Recognition of an acidic helical surface by an antibody Fv

A surface crowded with carboxylates poses a problem for any binder. Its charges are well solvated, so a partner that covers them must replace the lost water with salt bridges or hydrogen bonds, while also fitting the nonpolar groups alongside. The helical site considered here, on a DUF3134 domain-containing protein from Cyanobacteriota, combines a run of glutamates with lysines, a tyrosine and aliphatic side chains. All structures and changes in binding described below come from computation, not experiment.

Target sequence: MTNPNFLTVKHPYHGRLDPNHPEALLFDANLQEFAQKVGYISCLETSGKLPPDIAFQEVEELWEKLKDASQSLGLESPDDHH

Starting Fv: VH: EVQLVESGGGLVQPGGSLRLSCAASGFTSDKYRIHWVRQAPGKGLEWVAAIRESTGRAYYADSVKGRFTISADTSKNTAYLQMNSLRAEDTAVYYCSRGVVLSALDVWGQGTLVTVSS VL: DIQMTQSPSSLSASVGDRVTITCRASQDILDDLAWYQQKPGKAPKLLIYSASTLQSGVPSRFSGSRSGTDFTLTISSLQPEDFATYYCQQYLLSTNTFGQGTKVEIK

This is the structural model for those sequences.
Amino acid sequence: MTNPNFLTVKHPYHGRLDPNHPEALLFDANLQEFAQKVGYISCLETSGKLPPDIAFQEVEELWEKLKDASQSLGLESPDDHH
Amino acid sequence: EVQLVESGGGLVQPGGSLRLSCAASGFTSDKYRIHWVRQAPGKGLEWVAAIRESTGRAYYADSVKGRFTISADTSKNTAYLQMNSLRAEDTAVYYCSRGVVLSALDVWGQGTLVTVSS
Amino acid sequence: DIQMTQSPSSLSASVGDRVTITCRASQDILDDLAWYQQKPGKAPKLLIYSASTLQSGVPSRFSGSRSGTDFTLTISSLQPEDFATYYCQQYLLSTNTFGQGTKVEIK
Repeated sequence: MTNPNFLTVKHPYHGRLDPNHPEALLFDANLQEFAQKVGYISCLETSGKLPPDIAFQEVEELWEKLKDASQSLGLESPDDHH
Repeated sequence: EVQLVESGGGLVQPGGSLRLSCAASGFTSDKYRIHWVRQAPGKGLEWVAAIRESTGRAYYADSVKGRFTISADTSKNTAYLQMNSLRAEDTAVYYCSRGVVLSALDVWGQGTLVTVSS
Repeated sequence: DIQMTQSPSSLSASVGDRVTITCRASQDILDDLAWYQQKPGKAPKLLIYSASTLQSGVPSRFSGSRSGTDFTLTISSLQPEDFATYYCQQYLLSTNTFGQGTKVEIK
């Protein structure tokens, strides 16, 4: 296990590669799309080019897409209620 | 096998109404949007409408807002396009297609012809 | 309203030629662009999505690229089955607009 201080400012984590579990790589791609498009929506709303209620609706669509991808890859469970 | 099959096209007079059906098979449509895309004779593709069945959210091109209504029946795995107040410029082959939400259209039906003429 | 301007409207080419088709968006659409092929009397077929990702089953001679709001479809070595009309489509968020099409004809 690497030193936790080693992982912070100087060695940013770009994603996890596990050849036995390729589903994490596919999830990382979907998460990156989600983050990019939420940021784009935020820029449009902040500049007055997108009404807040439409921005919220589009974020909901992006969330549903990420959720569907997570479920298709088996990464979320209905039993995860701690 | 994933398929989309359109039906309900035909000849109708201006001002008339027509309902198109898009029957889906080989997949469940809960994570997809169903789209209608039309093509006038000898012309390009024009997007018309889309619906996400699981939420009921519908989207329309400005050219059809207020005249067309897209809907879905989950029990029949079928989407519909209700077309009212039809005009000559609505004459086209109407394709249904599917795409994952916020993505490209990966499956297309064969199309159904709608002719709006006196 | 996002406009997609496709060029050229038609072109003639020979088997083996390198063909390029361009689409310009009227505003930033990120990478949310697809390319479709349509043959007469047939439904469109998806070739490329996310600007540069090849759809499963599509030959590797097809490729897509982006430079800002300019998008390019390239066929590296034209084959007889590639004579068709090609369309771009933007799908930014919940919006959708097709380009007007490019007809690729045999020379």

Residues are numbered sequentially along each chain, not by an antibody convention. In the starting model, heavy-chain Arg33, Arg52 and Arg57 converge on target Glu61, with Val101 and Leu102 of CDR-H3 close against it. The light chain meets target Lys37, Tyr40, Ile41 and Glu58. Each step alters the parent sequence, meaning the best design up to that point.

The first step combines heavy-chain Arg52Trp with light-chain Leu92Phe and underperforms in silico. Arg52, in CDR-H2, forms salt bridges with target Glu61 and Asp68, whereas tryptophan merely lies against Glu61 and Glu64. Heavy-chain Tyr59 also loses its hydrogen bond to target Gln57. In CDR-L3, Phe92 meets target Tyr40 as leucine does. The missing charge is a plausible cause, although the replacements are not tested separately.

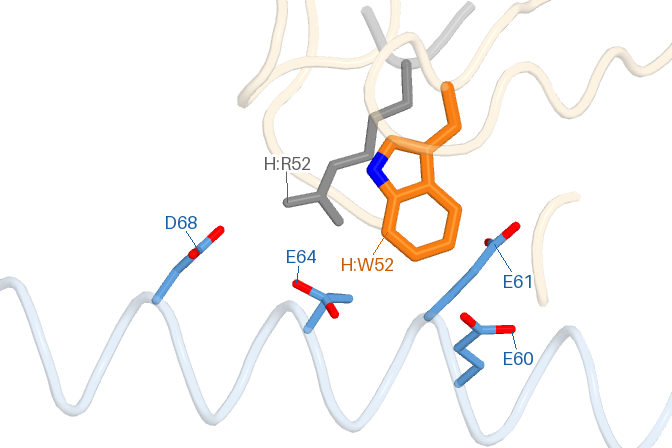
Heavy-chain Arg52Trp with target Glu60, Glu61, Glu64 and Asp68, showing the old side chain in gray, the new one in orange and the target's residues in blue. Each close-up shows one of several predicted models, with close polar atoms joined by dashes; a bond that most other predictions lack is treated as absent in the text.

Heavy-chain Tyr59Phe is predicted to be tolerated, with no appreciable change. Removing the hydroxyl from this CDR-H2 residue ends the hydrogen bond to target Gln57, and the ring rests against Glu61. That bond seems to contribute little, perhaps because water serves as well. The parent sequence is retained.

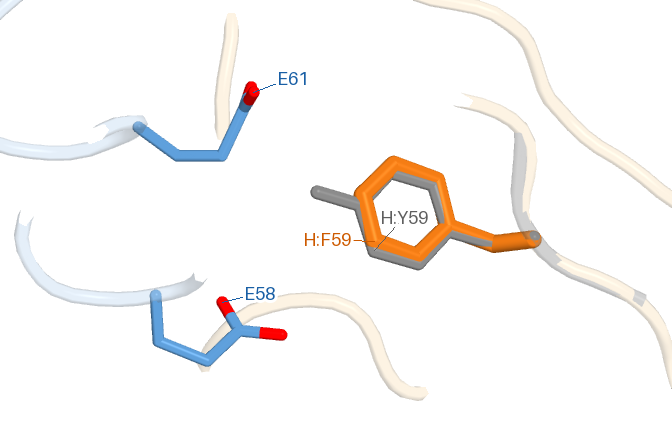
Heavy-chain Tyr59Phe near target Glu58 and Glu61, with the old binder superimposed on the new pose.

With heavy-chain Val101Lys and light-chain Ser94Asp, predicted affinity is much lower. In the parent sequence, Val101 contacts target Glu61, and Ser94 of CDR-L3 hydrogen-bonds to Glu58. The variant cannot be placed reliably, so its contacts are unknown. Aspartate would put like charge beside Glu58, and lysine may be too long for the valine's space; either could be responsible.

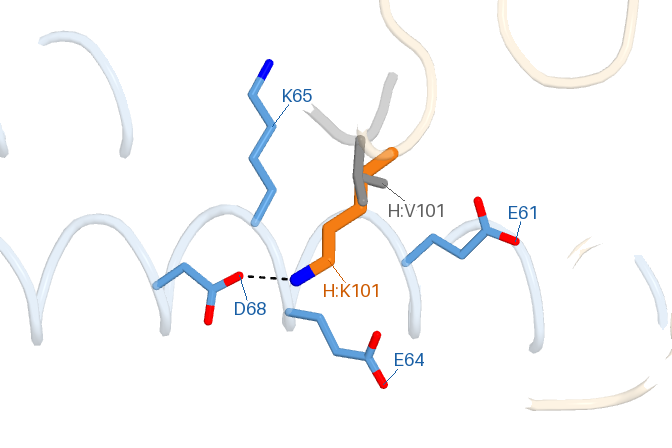
Heavy-chain Val101Lys with target Glu61, Glu64, Lys65 and Asp68.

Heavy-chain Leu102Gly leaves predicted affinity essentially unchanged and is not adopted. Leucine lies against target Glu61 and Leu62, while glycine only grazes Lys37 and Lys65, and the bond from heavy-chain Tyr59 to target Gln57 disappears. The contacts do not explain why losing a whole side chain costs so little.

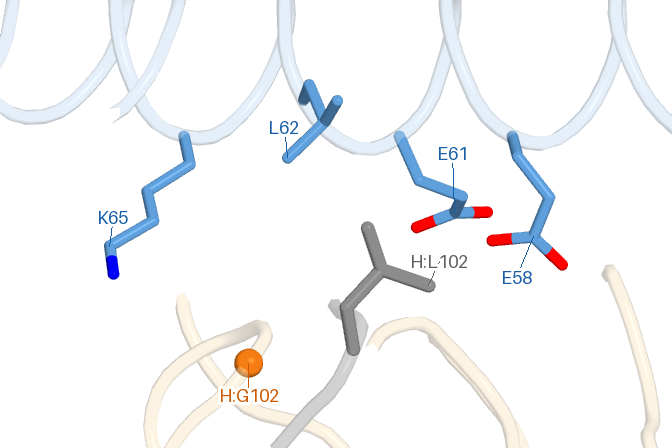
Heavy-chain Leu102Gly with target Glu58, Glu61, Leu62 and Lys65.

Pairing heavy-chain Arg57Ser with light-chain Leu92Tyr is predicted to be severely damaging. Arg57, in CDR-H2, lies along target Gln57 and Glu61 and forms salt bridges with Glu60 and Glu61. Serine has neither that reach nor that charge, while tyrosine adds bulk and a hydroxyl where Leu92 meets target Tyr40. No dependable binding mode emerges, and the loss cannot be assigned to one replacement.

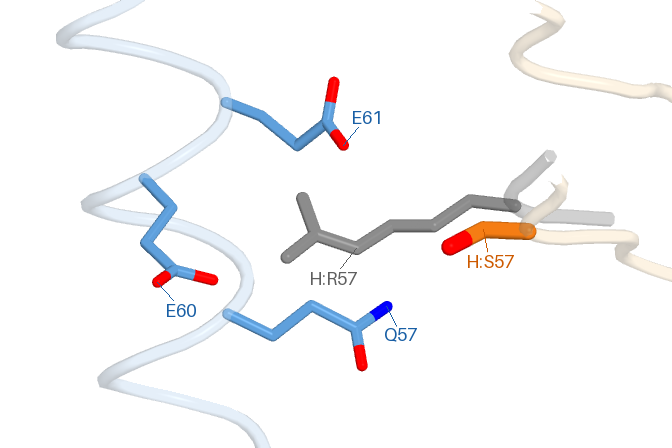
Heavy-chain Arg57Ser near target Gln57, Glu60 and Glu61, with the variant overlaid on the parent pose.

The light-chain Leu30Glu variant is predicted to bind more weakly. Leu30, in CDR-L1, sits against target Lys37 and Tyr40. Glutamate might in principle pair with the lysine, but the modelled complex is too uncertain to show this. The position probably prefers a nonpolar surface, especially as the loop already carries several aspartates.

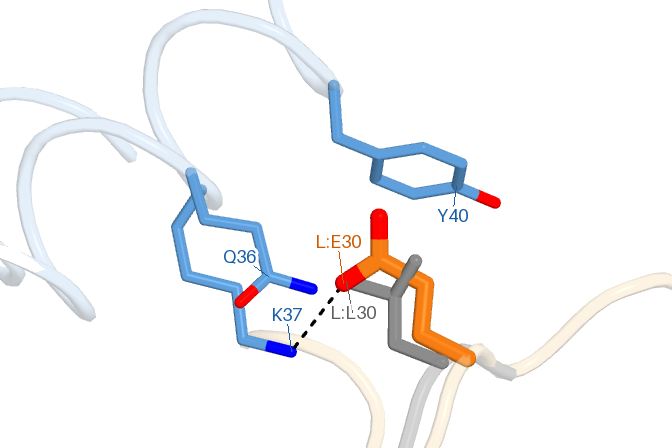
Light-chain Leu30Glu with target Gln36, Lys37 and Tyr40.

Light-chain Asp32Glu and Leu93Arg together also underperform in silico. Asp32 of CDR-L1 forms a salt bridge with target Lys37, and Leu93 of CDR-L3 contacts Ile41 and Glu58. The variant's position on the target is unresolved. A longer acid may misalign the salt bridge, or arginine may fit poorly beside the isoleucine despite the nearby glutamate.

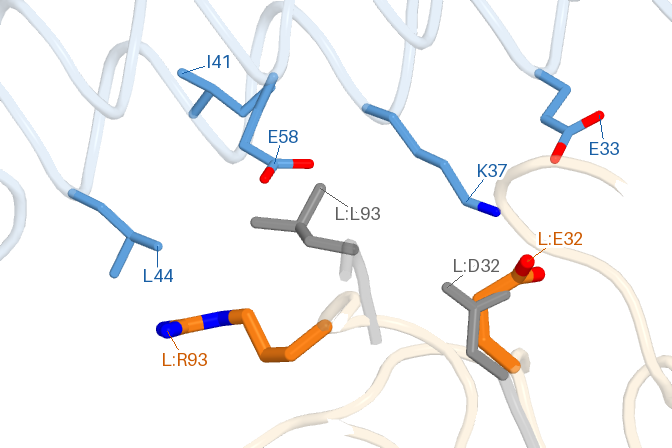
Light-chain Leu93Arg and Asp32Glu near target Glu33, Lys37, Ile41, Leu44 and Glu58, with the variant overlaid on the parent pose.

Heavy-chain Arg57Lys with heavy-chain Val101Thr is predicted to be neutral, so the parent sequence stands. The Fv shifts, and Lys57 only brushes target Gln57 and Glu61, without arginine's salt bridges. Threonine, similar in shape to valine, keeps the contact with Glu61. Positive charge at position 57 may suffice without close pairing, although the two replacements could offset each other.

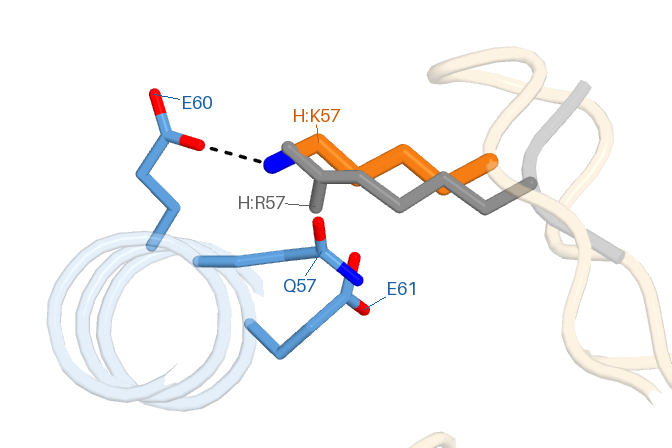
Heavy-chain Arg57Lys with target Gln57, Glu60 and Glu61.

Predicted affinity is lower for heavy-chain Arg57Tyr combined with heavy-chain Leu102Val. Tyrosine keeps the contact with target Gln57 but forms no salt bridges, and valine makes only glancing contact with Glu58, Glu61, Leu62 and Lys65. As the Fv moves, heavy-chain Lys31 takes over target Asp68 from heavy-chain Arg52, which settles against Glu61, and the Tyr59 hydrogen bond is lost. Since glycine is tolerated at 102, the missing charge at 57 is the likelier explanation, though an unproven one.

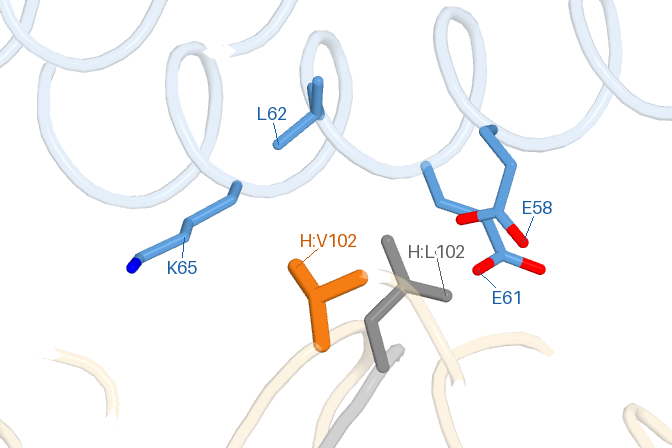
Heavy-chain Leu102Val with target Glu58, Glu61, Leu62 and Lys65.

A variant carrying light-chain Leu30Tyr and Leu93Ala is predicted to bind far more weakly. It yields no trustworthy arrangement of the complex. Alanine would remove most of the surface offered to target Ile41 and Glu58, and tyrosine would bring a ring and a hydroxyl toward Lys37 and Tyr40. This pairing cannot show how tyrosine would fare alone.

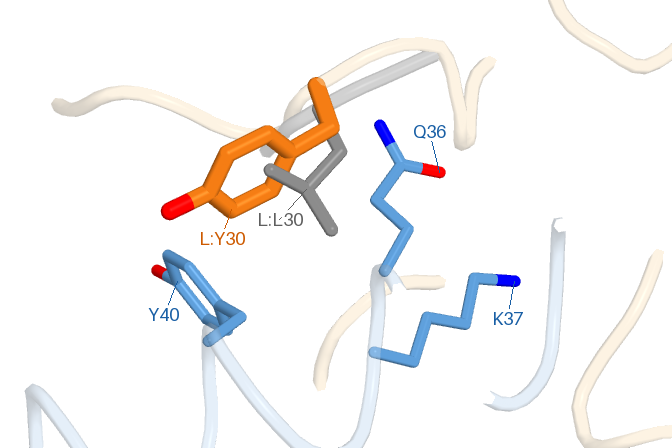
Light-chain Leu30Tyr near target Gln36, Lys37 and Tyr40, with the variant overlaid on the parent pose.

Heavy-chain Arg33Lys performs about as well as the parent sequence in silico and is not kept. The salt bridge from this CDR-H1 position to target Glu61 dwindles to a faint contact. The Fv repositions, bringing heavy-chain Val101 against target Lys65 and breaking the Arg52 link to Asp68 and the Tyr59 link to Gln57. Here too, retaining the charge may matter more than exact geometry.

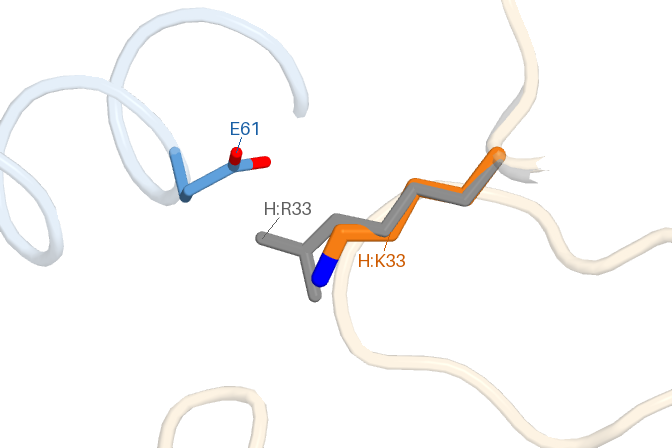
Heavy-chain Arg33Lys near target Glu61, with the old binder superimposed on the new pose.

Heavy-chain Arg33Gln together with light-chain Ser94Arg is predicted to be damaging. Glutamine cannot form a salt bridge with target Glu61, and arginine, although complementary to Glu58 in charge, is much larger than the serine that hydrogen-bonds there. The model settles on no clear placement, leaving both explanations open.

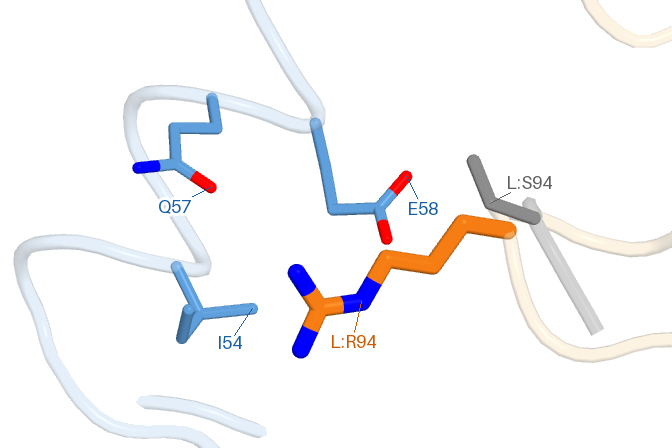
Light-chain Ser94Arg with target Ile54, Gln57 and Glu58.

Light-chain Leu30Phe outperforms the parent sequence in silico. The ring preserves the contacts with target Lys37 and Tyr40 and extends to Gln36. The Fv shifts, and light-chain Gln27 replaces the Asp28 backbone as hydrogen-bond partner to Tyr40, while heavy-chain Arg52 and Tyr59 release target Asp68 and Gln57. A broader nonpolar face plausibly accounts for the gain. This fits the glutamate result and suggests that the tyrosine variant suffers from its hydroxyl or from the accompanying Leu93Ala. Phe30 enters the parent sequence.

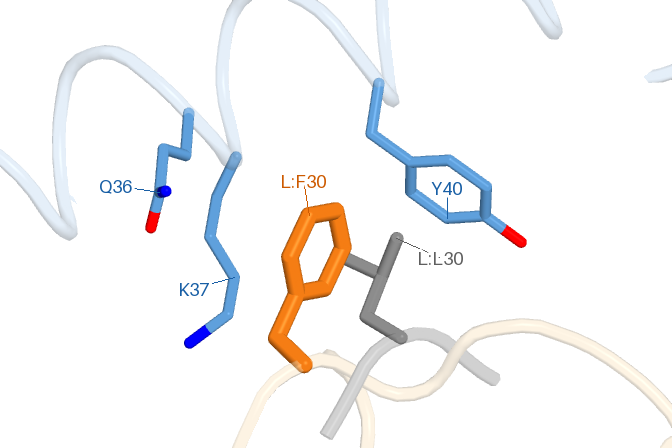
Light-chain Leu30Phe with target Gln36, Lys37 and Tyr40.

Heavy-chain Val100Lys and Val101Thr, made on this new parent sequence, are predicted to be advantageous. Neither valine nor lysine at CDR-H3 position 100 has a persistent target contact, and Thr101 meets Glu61 as valine does. Elsewhere, heavy-chain Lys31 gains a salt bridge with target Asp68, and Arg52 comes against Glu64. Added positive charge may attract the acidic surface from a distance, but neither replacement can be credited alone. Both are carried forward.

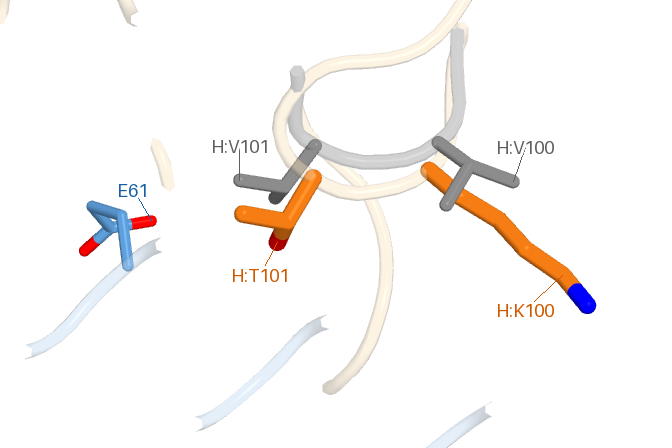
Heavy-chain Val101Thr and Val100Lys with target Glu61.

Adding heavy-chain Ala104His and light-chain Thr95Val gives a variant predicted to bind more tightly than its parent sequence. Position 104, in CDR-H3, makes no lasting target contact before or after, and position 95, in CDR-L3, goes from none to a marginal one with Glu58. The Fv nevertheless reorients. Heavy-chain Arg52 leaves target Glu61 and Glu64 to pair with Asp68 in place of Lys31, Arg57 gains a salt bridge with Glu64, and Thr55 also contacts Glu64. Direct contacts at the altered positions hardly explain the gain, which may arise through loop positioning. Both replacements are kept.

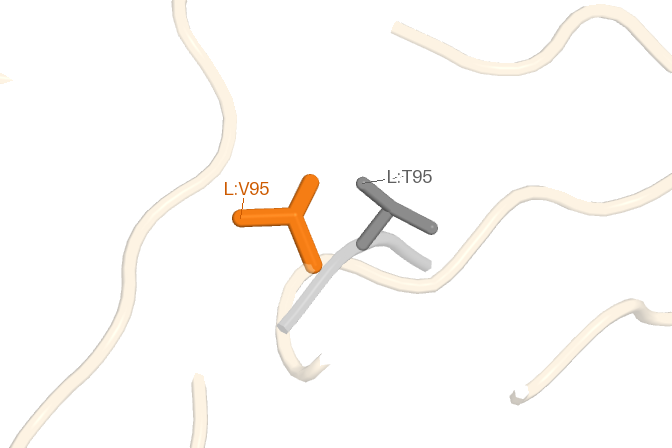
Light-chain Thr95Val, with no target residue near enough to be drawn.

The best design overall thus carries light-chain Leu30Phe and Thr95Val with heavy-chain Val100Lys, Val101Thr and Ala104His. Its predicted affinity is much higher than that of the starting Fv, and its modelled interface is of moderate confidence.

Final Fv: VH: EVQLVESGGGLVQPGGSLRLSCAASGFTSDKYRIHWVRQAPGKGLEWVAAIRESTGRAYYADSVKGRFTISADTSKNTAYLQMNSLRAEDTAVYYCSRGKTLSHLDVWGQGTLVTVSS VL: DIQMTQSPSSLSASVGDRVTITCRASQDIFDDLAWYQQKPGKAPKLLIYSASTLQSGVPSRFSGSRSGTDFTLTISSLQPEDFATYYCQQYLLSVNTFGQGTKVEIK

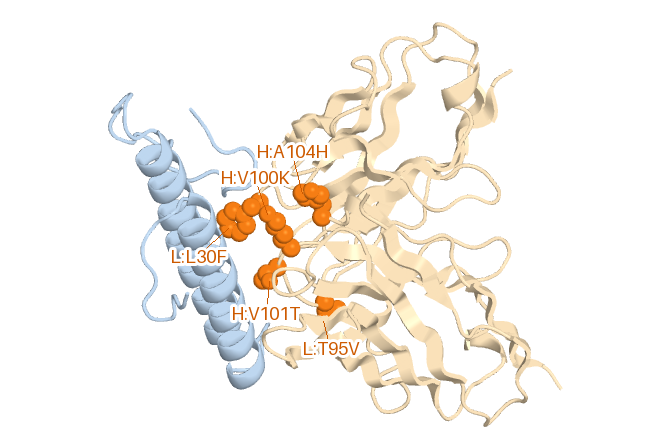
The whole final complex, with the target in pale blue, the binder in pale orange and side chains that differ from the start as orange spheres.

The predictions favor a binder that answers the two parts of this site differently. Opposite target Glu61, Glu64 and Asp68, they favor long, positive side chains at heavy-chain positions 33, 52 and 57, with lysine tolerated at 33 and 57. Opposite target Gln36 and Tyr40, they favor a broad nonpolar ring at light-chain position 30, the only gain traced to a single replacement. The best model also keeps light-chain Asp32 paired with target Lys37, leucines at light-chain 92 and 93, small hydrogen-bonding Ser94 at target Glu58, and a compact branched residue at heavy-chain 101. The heavy-chain Tyr59 hydroxyl and Leu102 side chain appear dispensable in the starting background, while CDR3 positions with little direct contact can still help.

The clearest thing to avoid is an acid at light-chain position 30. On the less certain evidence of paired replacements, the predictions also disfavor removing the heavy-chain positive charges, placing a charge at light-chain 93 or 94 or heavy-chain 101, truncating light-chain Leu93, and putting an aromatic residue at light-chain 92.